# Swap by swap: a minibinder against the Slit2 laminin G-like domain

The target was the laminin G-like domain of human Slit homolog 2 protein.

Target sequence: VSVNFINKESYLQIPSAKVRPQTNITLQIATDEDSGILLYKGDKDHIAVELYRGRVRASYDTGSHPASAIYSVETINDGNFHIVELLALDQSLSLSVDGGNPKIITNLSKQSTLNFDSPLYVGGMPGKSNVASLRQAPGQNGTSFHGCIRNLYINSELQDFQKVPMQTGILPGC

Starting binder: NAREEIIELFKEIIEIAIEDGAEANLEQLLKQYAEDWISKGGKAVDSAKDFEDVKNEAYLEVKESQ

All structures and effects here were computed, and none was confirmed by experiment.

## Design 1

I16A/A22D/Q32D/V45I was predicted to bind far more weakly than the starting binder, which remained the baseline. Binder Ile16 had rested against target Tyr52 and Tyr71, binder Ala22 against target Ala67, and binder Gln32 against target Lys103 and Ile104. No reliable complex emerged afterward. Shrinking a hydrophobic side chain and adding charges at packing sites could both have hurt, but their effects could not be separated.

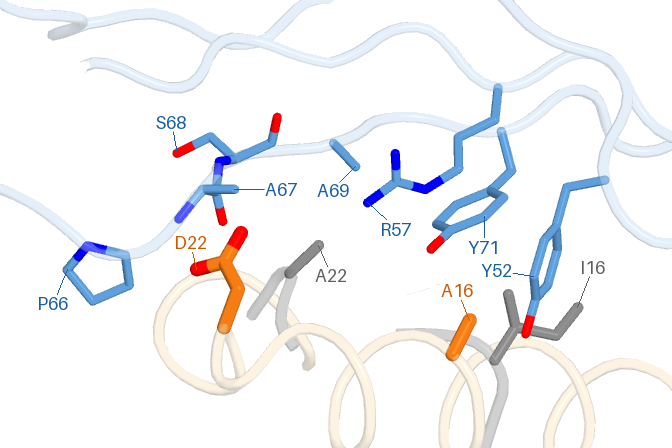
A22D and I16A near target Tyr52, Ala67 and Tyr71, with old side chains in gray, new ones in orange and target residues in blue. Throughout, dashed lines are the polar contacts of just the one model drawn; the description keeps to bonds found in a majority of the models.

## Design 2

E19D/S65A was predicted to strengthen binding and became the baseline. In the binder's first helix, Glu19 had formed a salt bridge with target Arg53, whereas the shorter Asp19 hydrogen-bonded to target Tyr52. Binder position 65 had no lasting target contact either way. That made Asp19 the likelier contributor, although neither swap was tested alone.

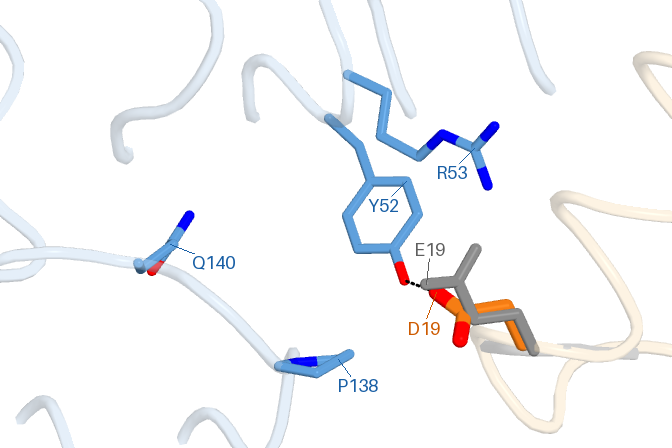
E19D beside target Tyr52 and Arg53.

## Design 3

With N1Q/A24G, predicted binding was weaker, and the baseline stood. Binder Ala24, in the loop between the first two helices, had touched target Pro66 and made a main-chain hydrogen bond with target Ala67. Glycine only grazed Ala67, and binder Gly21 and Ala22 lost their contacts with it. Since binder position 1 lay off the interface, a loosened loop was a plausible cause.

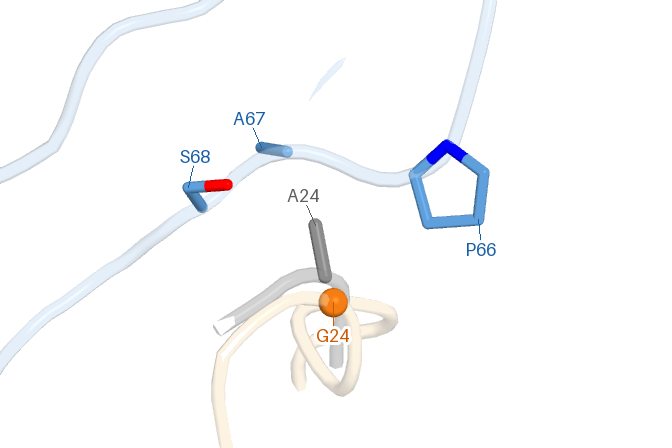
A24G next to target Pro66, Ala67 and Ser68.

## Design 4

I16A/D19E/G21E/A22E had a strongly negative predicted effect and was discarded. The binder could no longer be placed with confidence. Its Ile16 had nestled among target Tyr52, Arg53, Arg55 and Tyr71, while its Gly21 and Ala22 had engaged target Ala67. As in design 1, a smaller residue 16 came together with a more acidic loop, so either or both could have been responsible.

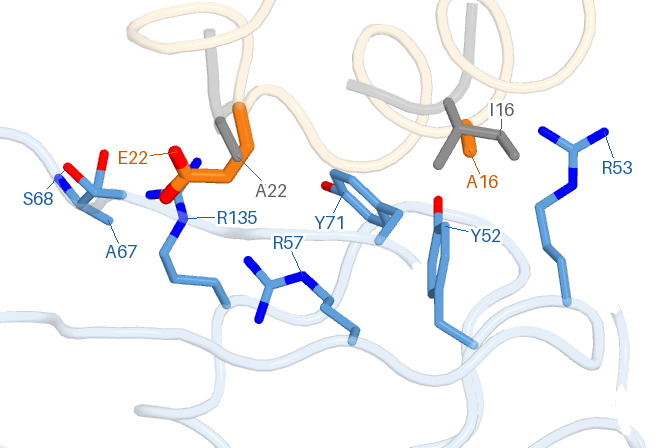
A22E and I16A with target Tyr52, Arg53, Ala67 and Tyr71.

## Design 5

I13E/A24W was predicted to destabilize the complex severely and was not kept. Binder Ile13 had leaned on target Arg55 and Tyr71, and binder Ala24 had sat close to target Pro66 and Ala67. The new arrangement was too uncertain to interpret. Glutamate may have been a poor substitute against the aromatic ring, or tryptophan too bulky where the two loops met.

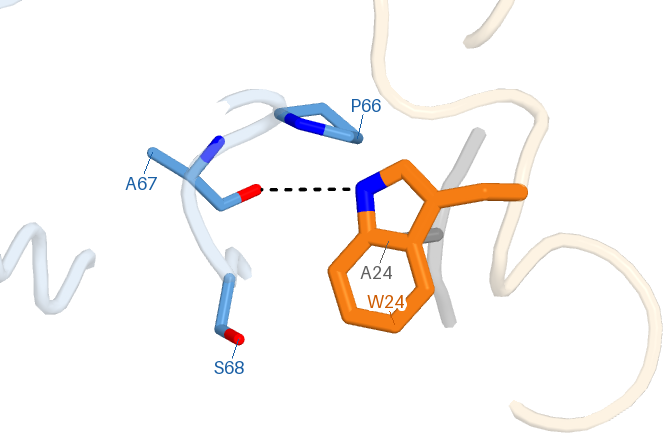
A24W near target Pro66, Ala67 and Ser68, with the old binder overlaid on the new pose.

## Design 6

For E23L/A65S, predicted binding was probably weaker, so the baseline stayed. Binder Glu23 had lain against target Pro66 and shared a backbone hydrogen bond with target Ala67, which Leu23 merely brushed. Binder Gly21 and Ala22 also let go of Ala67. Leucine has the same backbone groups as glutamate, so these losses suggested a shift in the loop. Binder position 65 remained off the interface.

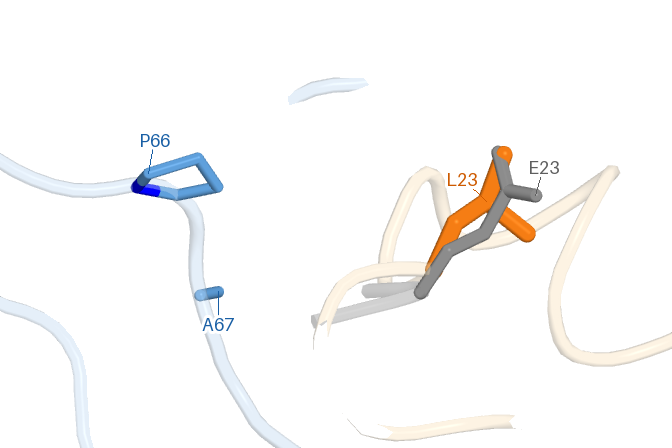
E23L alongside target Pro66 and Ala67.

## Design 7

E5Q/E23T/A24G/E52V was predicted to bind slightly more tightly, and all four swaps entered the baseline. Binder Thr23 and Gly24 gave up packing against target Pro66 but kept the backbone hydrogen bonds to target Ala67. Binder Asn25 left target Ile105 and bonded to the backbone of target Ala69, while binder positions 5 and 52 made no persistent contact. Gly24 had lost its backbone bond in design 3, so its effect apparently depended on context, perhaps on the neighboring threonine.

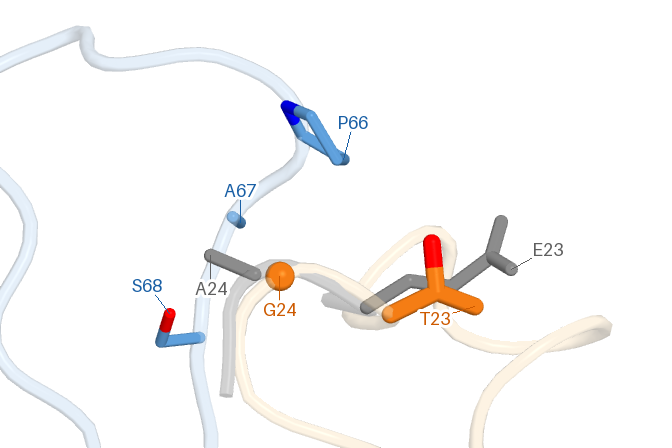
A24G and E23T opposite target Pro66, Ala67 and Ser68.

## Design 8

Predicted binding was much weaker with A22K/L29I/Q32M/D36E, which was dropped. Binder Lys22 brought a positive charge close to target Arg57, and the loop's backbone bonds to target Ala67 disappeared. In the binder's second helix, Ile29 lost the packing that leucine had made with target Ile70 and Tyr71. Binder Met32 and Glu36 still reached target Lys103, leaving the first two swaps as the stronger suspects.

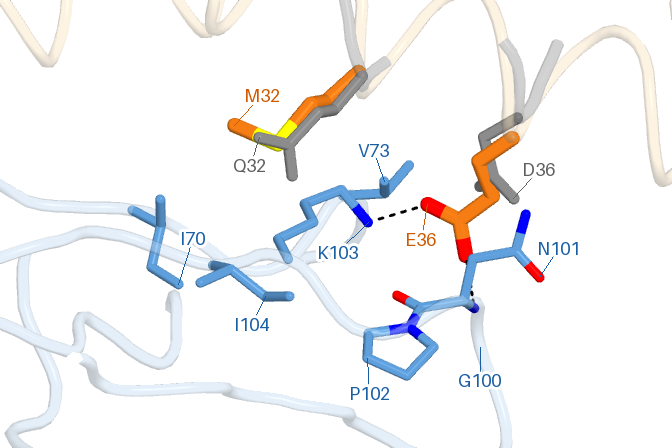
D36E and Q32M near target Asn101, Lys103 and Ile104.

## Design 9

G24P alone was predicted to weaken binding, so glycine stayed. Binder Pro24 touched target Ser68, but neither it nor binder Thr23 retained a backbone bond to target Ala67. Proline has no amide hydrogen and restricts backbone angles, which probably disrupted the pairing. New hydrogen bonds from the binder loop to target Ala69 and Tyr71 did not make up the difference.

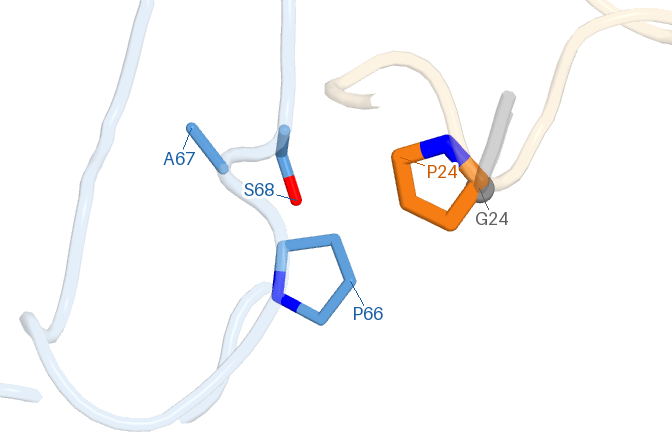
G24P beside target Pro66, Ala67 and Ser68.

## Design 10

The predicted effect of E15R/D19V/Y33M/S39H was negative, leaving the baseline unchanged. Binder Val19 touched target Pro138 but could not reproduce aspartate's polar bonds to target Tyr52 and Arg53. Binder Met33 preserved packing with target Val73 and Lys103 while losing tyrosine's hydrogen bond to the backbone of target Tyr71. These losses may have outweighed the new contacts of binder His39 with target Gly100 and Asn101.

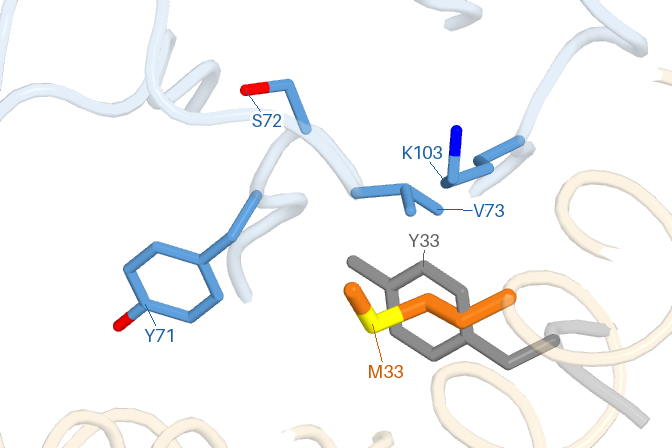
Y33M among target Tyr71, Ser72, Val73 and Lys103.

## Design 11

D20Q/T23M/L29M/D36Y was predicted to bind far more weakly and was set aside. No dependable binding mode remained. Binder Asp20 had formed a salt bridge with target Arg57 and a hydrogen bond with target Tyr71, while binder Asp36 had done likewise with target Lys103 and Asn101. Removing both carboxylates from their basic partners was a reasonable explanation, though the methionines could have contributed.

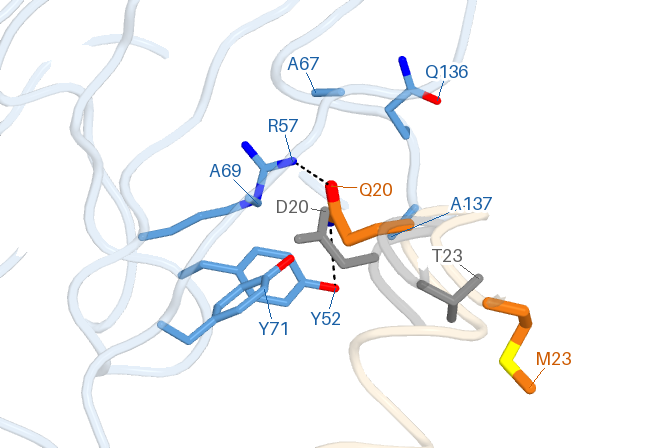
D20Q and T23M with target Tyr52, Arg57, Ala67 and Tyr71.

## Design 12

D46E/E64A left predicted binding about the same and was not adopted. Binder position 46, in a loop, and position 64, in the third helix, had no consistent target contact before or after. Elsewhere, binder Lys40 gained a salt bridge to target Glu74 as binder Asp19 lost its bridge to target Arg53.

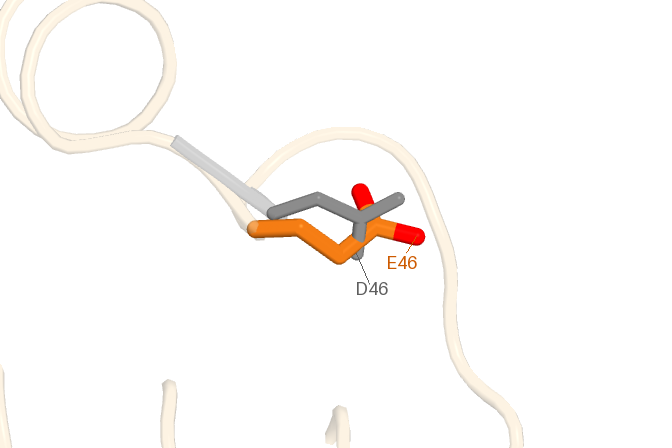
D46E, with no target residue near enough to be drawn.

## Design 13

The predicted effect of E12Q/T23L was roughly neutral, and the baseline held. Binder Gln12 replaced a salt bridge to target Arg55 with a hydrogen bond, suggesting that a polar partner sufficed there. Binder Leu23 kept the backbone bond to target Ala67 that it had lacked in design 6. Loop geometry therefore seemed to matter more than this particular side chain.

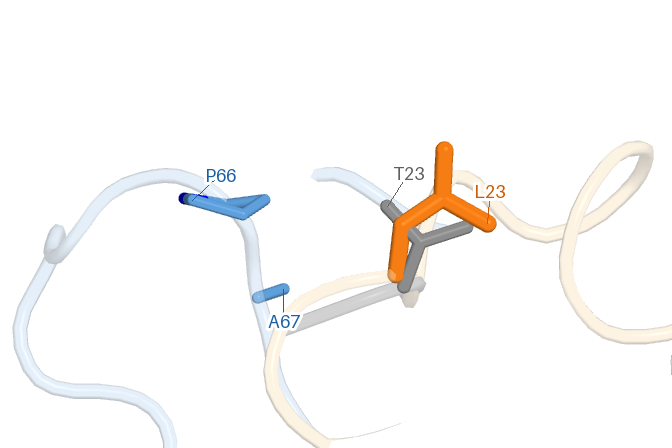
T23L next to target Pro66 and Ala67.

## Design 14

A22Y by itself was predicted to destabilize the complex greatly, so alanine was retained. Binder Ala22 had fitted against target Ala67 and Ser68, whereas tyrosine only skimmed target Pro66. The binder shifted, losing the backbone bond from its Thr23 to target Ala67 and the packing of its Asp20 against target Arg57. The site apparently had too little room for an aromatic ring.

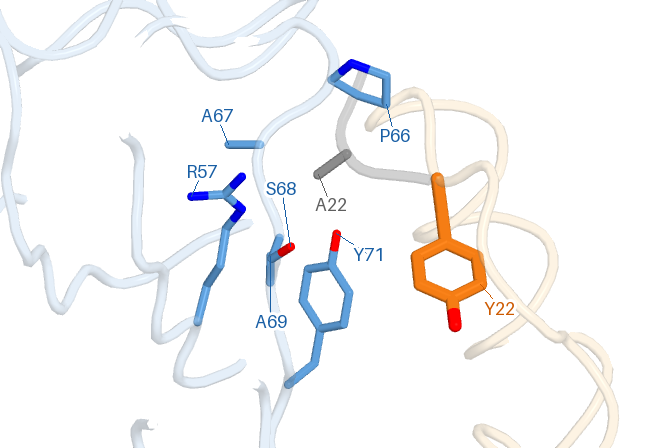
A22Y near target Arg57, Pro66, Ala67 and Ser68.

## Design 15

Q32M was predicted to strengthen binding slightly and joined the baseline. Binder Gln32 had contacted target Lys103 and hydrogen-bonded to the backbone of target Ile104. Methionine gave up that bond but lay against both residues. Its flexible, nonpolar side chain probably suited the isoleucine and the hydrocarbon stem of the lysine. This also suggested that Q32M had not driven the drop in design 8.

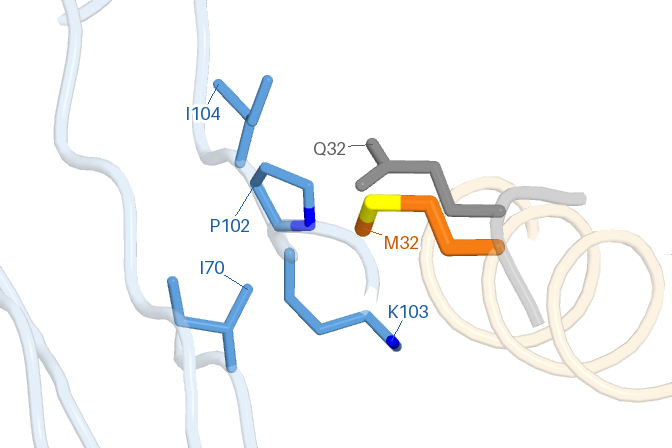
Q32M with target Ile70, Pro102, Lys103 and Ile104.

## Design 16

M32Q/K55R gave slightly weaker predicted binding and was not carried forward. Binder Gln32 recovered its hydrogen bond to the backbone of target Ile104, but binder Ile13 lost contact with target Tyr71, and binder Tyr33 lost its bond to target Ser72. With binder position 55 off the interface, the result agreed with a modest preference for Met32.

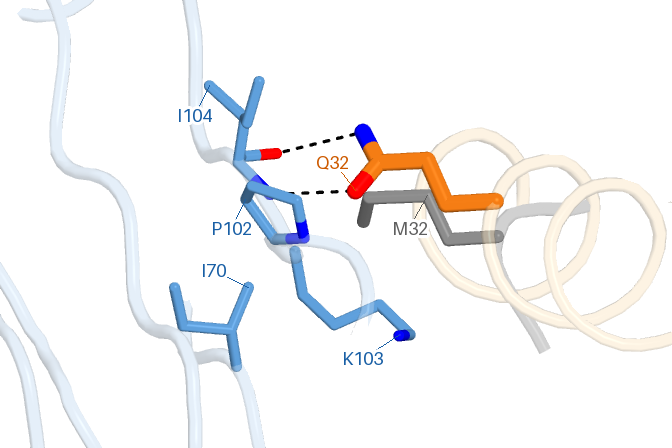
M32Q beside target Lys103 and Ile104.

## Design 17

D36A was predicted to bind more weakly, and aspartate stayed in the baseline. Binder Asp36 had combined a salt bridge to target Lys103, a hydrogen bond to target Asn101 and packing against target Val73. Alanine could form neither polar interaction and scarcely reached that surface. As a lone swap, it gave direct support for the predicted value of Asp36.

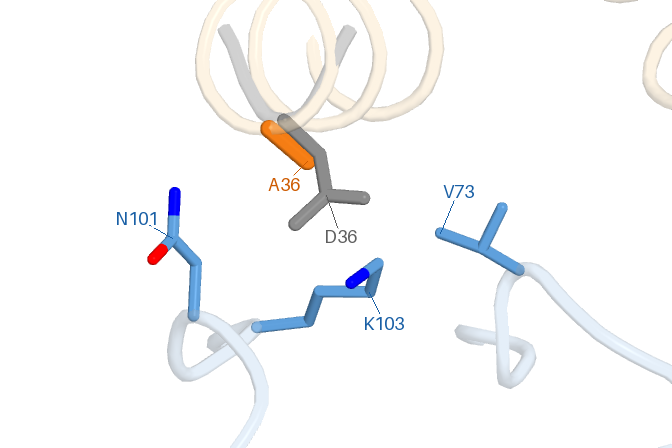
D36A facing target Val73, Asn101 and Lys103.

## Design 18

The predicted effect of D19E/M32Q was probably negative, and neither reversion was kept. Binder Glu19 made the same bonds to target Tyr52 and Arg53 as aspartate had, so those contacts did not explain the result. Binder Gln32 exchanged packing against target Ile104 for a hydrogen bond to its backbone, and binder Leu29 lost touch with target Ile70. Reduced hydrophobic contact was a possible cause.

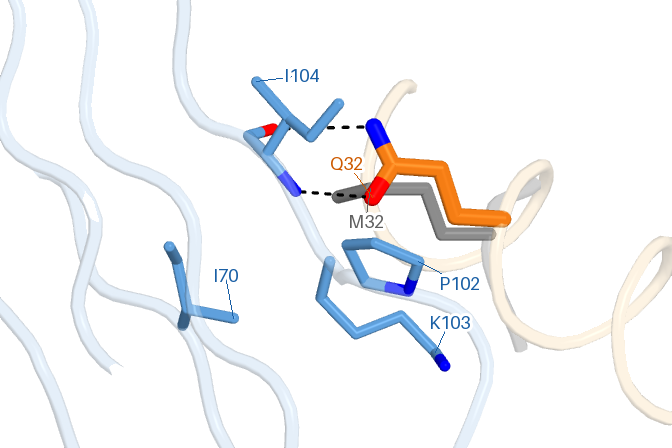
M32Q near target Ile70, Lys103 and Ile104.

## Design 19

G24P/V54I was predicted to weaken binding sharply and was discarded. Binder Pro24 again lost the backbone bond to target Ala67, this time settling against target Pro66, and binder Ala22 came away from target Ala67 and Ser68. Binder position 54 had no regular target contact, and the contacts did not clearly explain why the drop exceeded that in design 9.

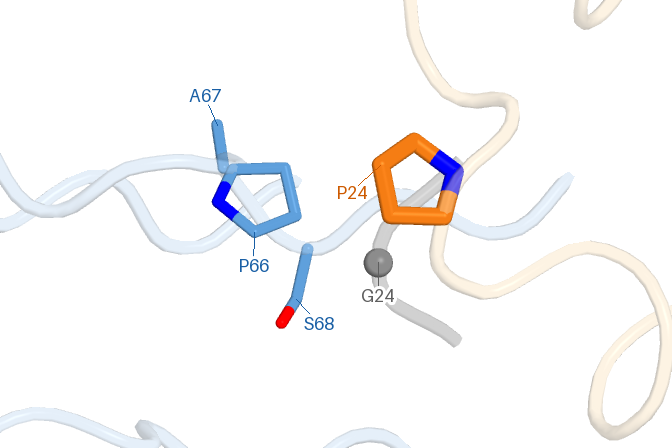
G24P opposite target Pro66, Ala67 and Ser68.

## What the predictions favored

Design 15 was the best overall. It carried E5Q/E19D/E23T/A24G/Q32M/E52V/S65A and was predicted to bind far more tightly than the starting binder, with a confidently modelled interface.

Final binder: NAREQIIELFKEIIEIAIDDGATGNLEQLLKMYAEDWISKGGKAVDSAKDFVDVKNEAYLEVKEAQ

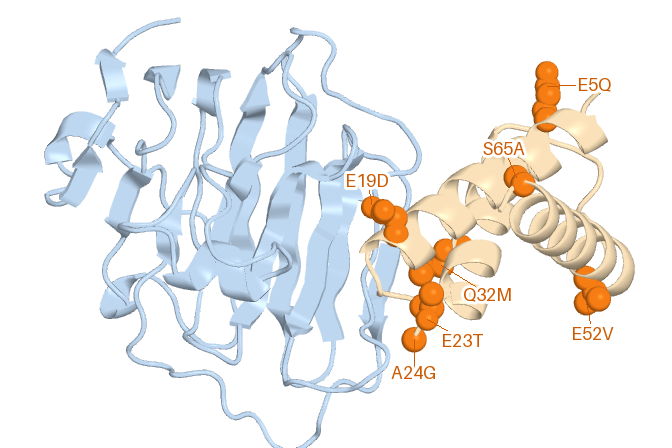
The whole final complex, with the target in pale blue, the binder in pale orange and side chains that differ from the start as orange spheres.

On the binder's first helix, the predictions favored hydrophobic Ile13 and Ile16 against target Tyr71, with acidic Asp19 and Asp20 meeting target Tyr52, Arg53 and Arg57. The evidence for these came from combined swaps. Binder position 12 accepted either glutamate or glutamine opposite target Arg55.

In the binder loop, they favored a small residue at 22 and a backbone able to pair with target Ala67, as Thr23 and Gly24 did together. On the second helix, the preferred binder set Leu29 against target Ile70 and Tyr71, nonpolar Met32 along target Lys103 and Ile104, Tyr33 within hydrogen-bonding reach of the target backbone, and acidic Asp36 beside target Asn101 and Lys103.

The clearest binder swaps to avoid, each predicted to weaken binding on its own, were tyrosine at 22, proline at 24 and alanine at 36. Charged residues at 22, alanine at 16 and loss of the acid at 20 also looked risky, although they were only tried alongside other changes.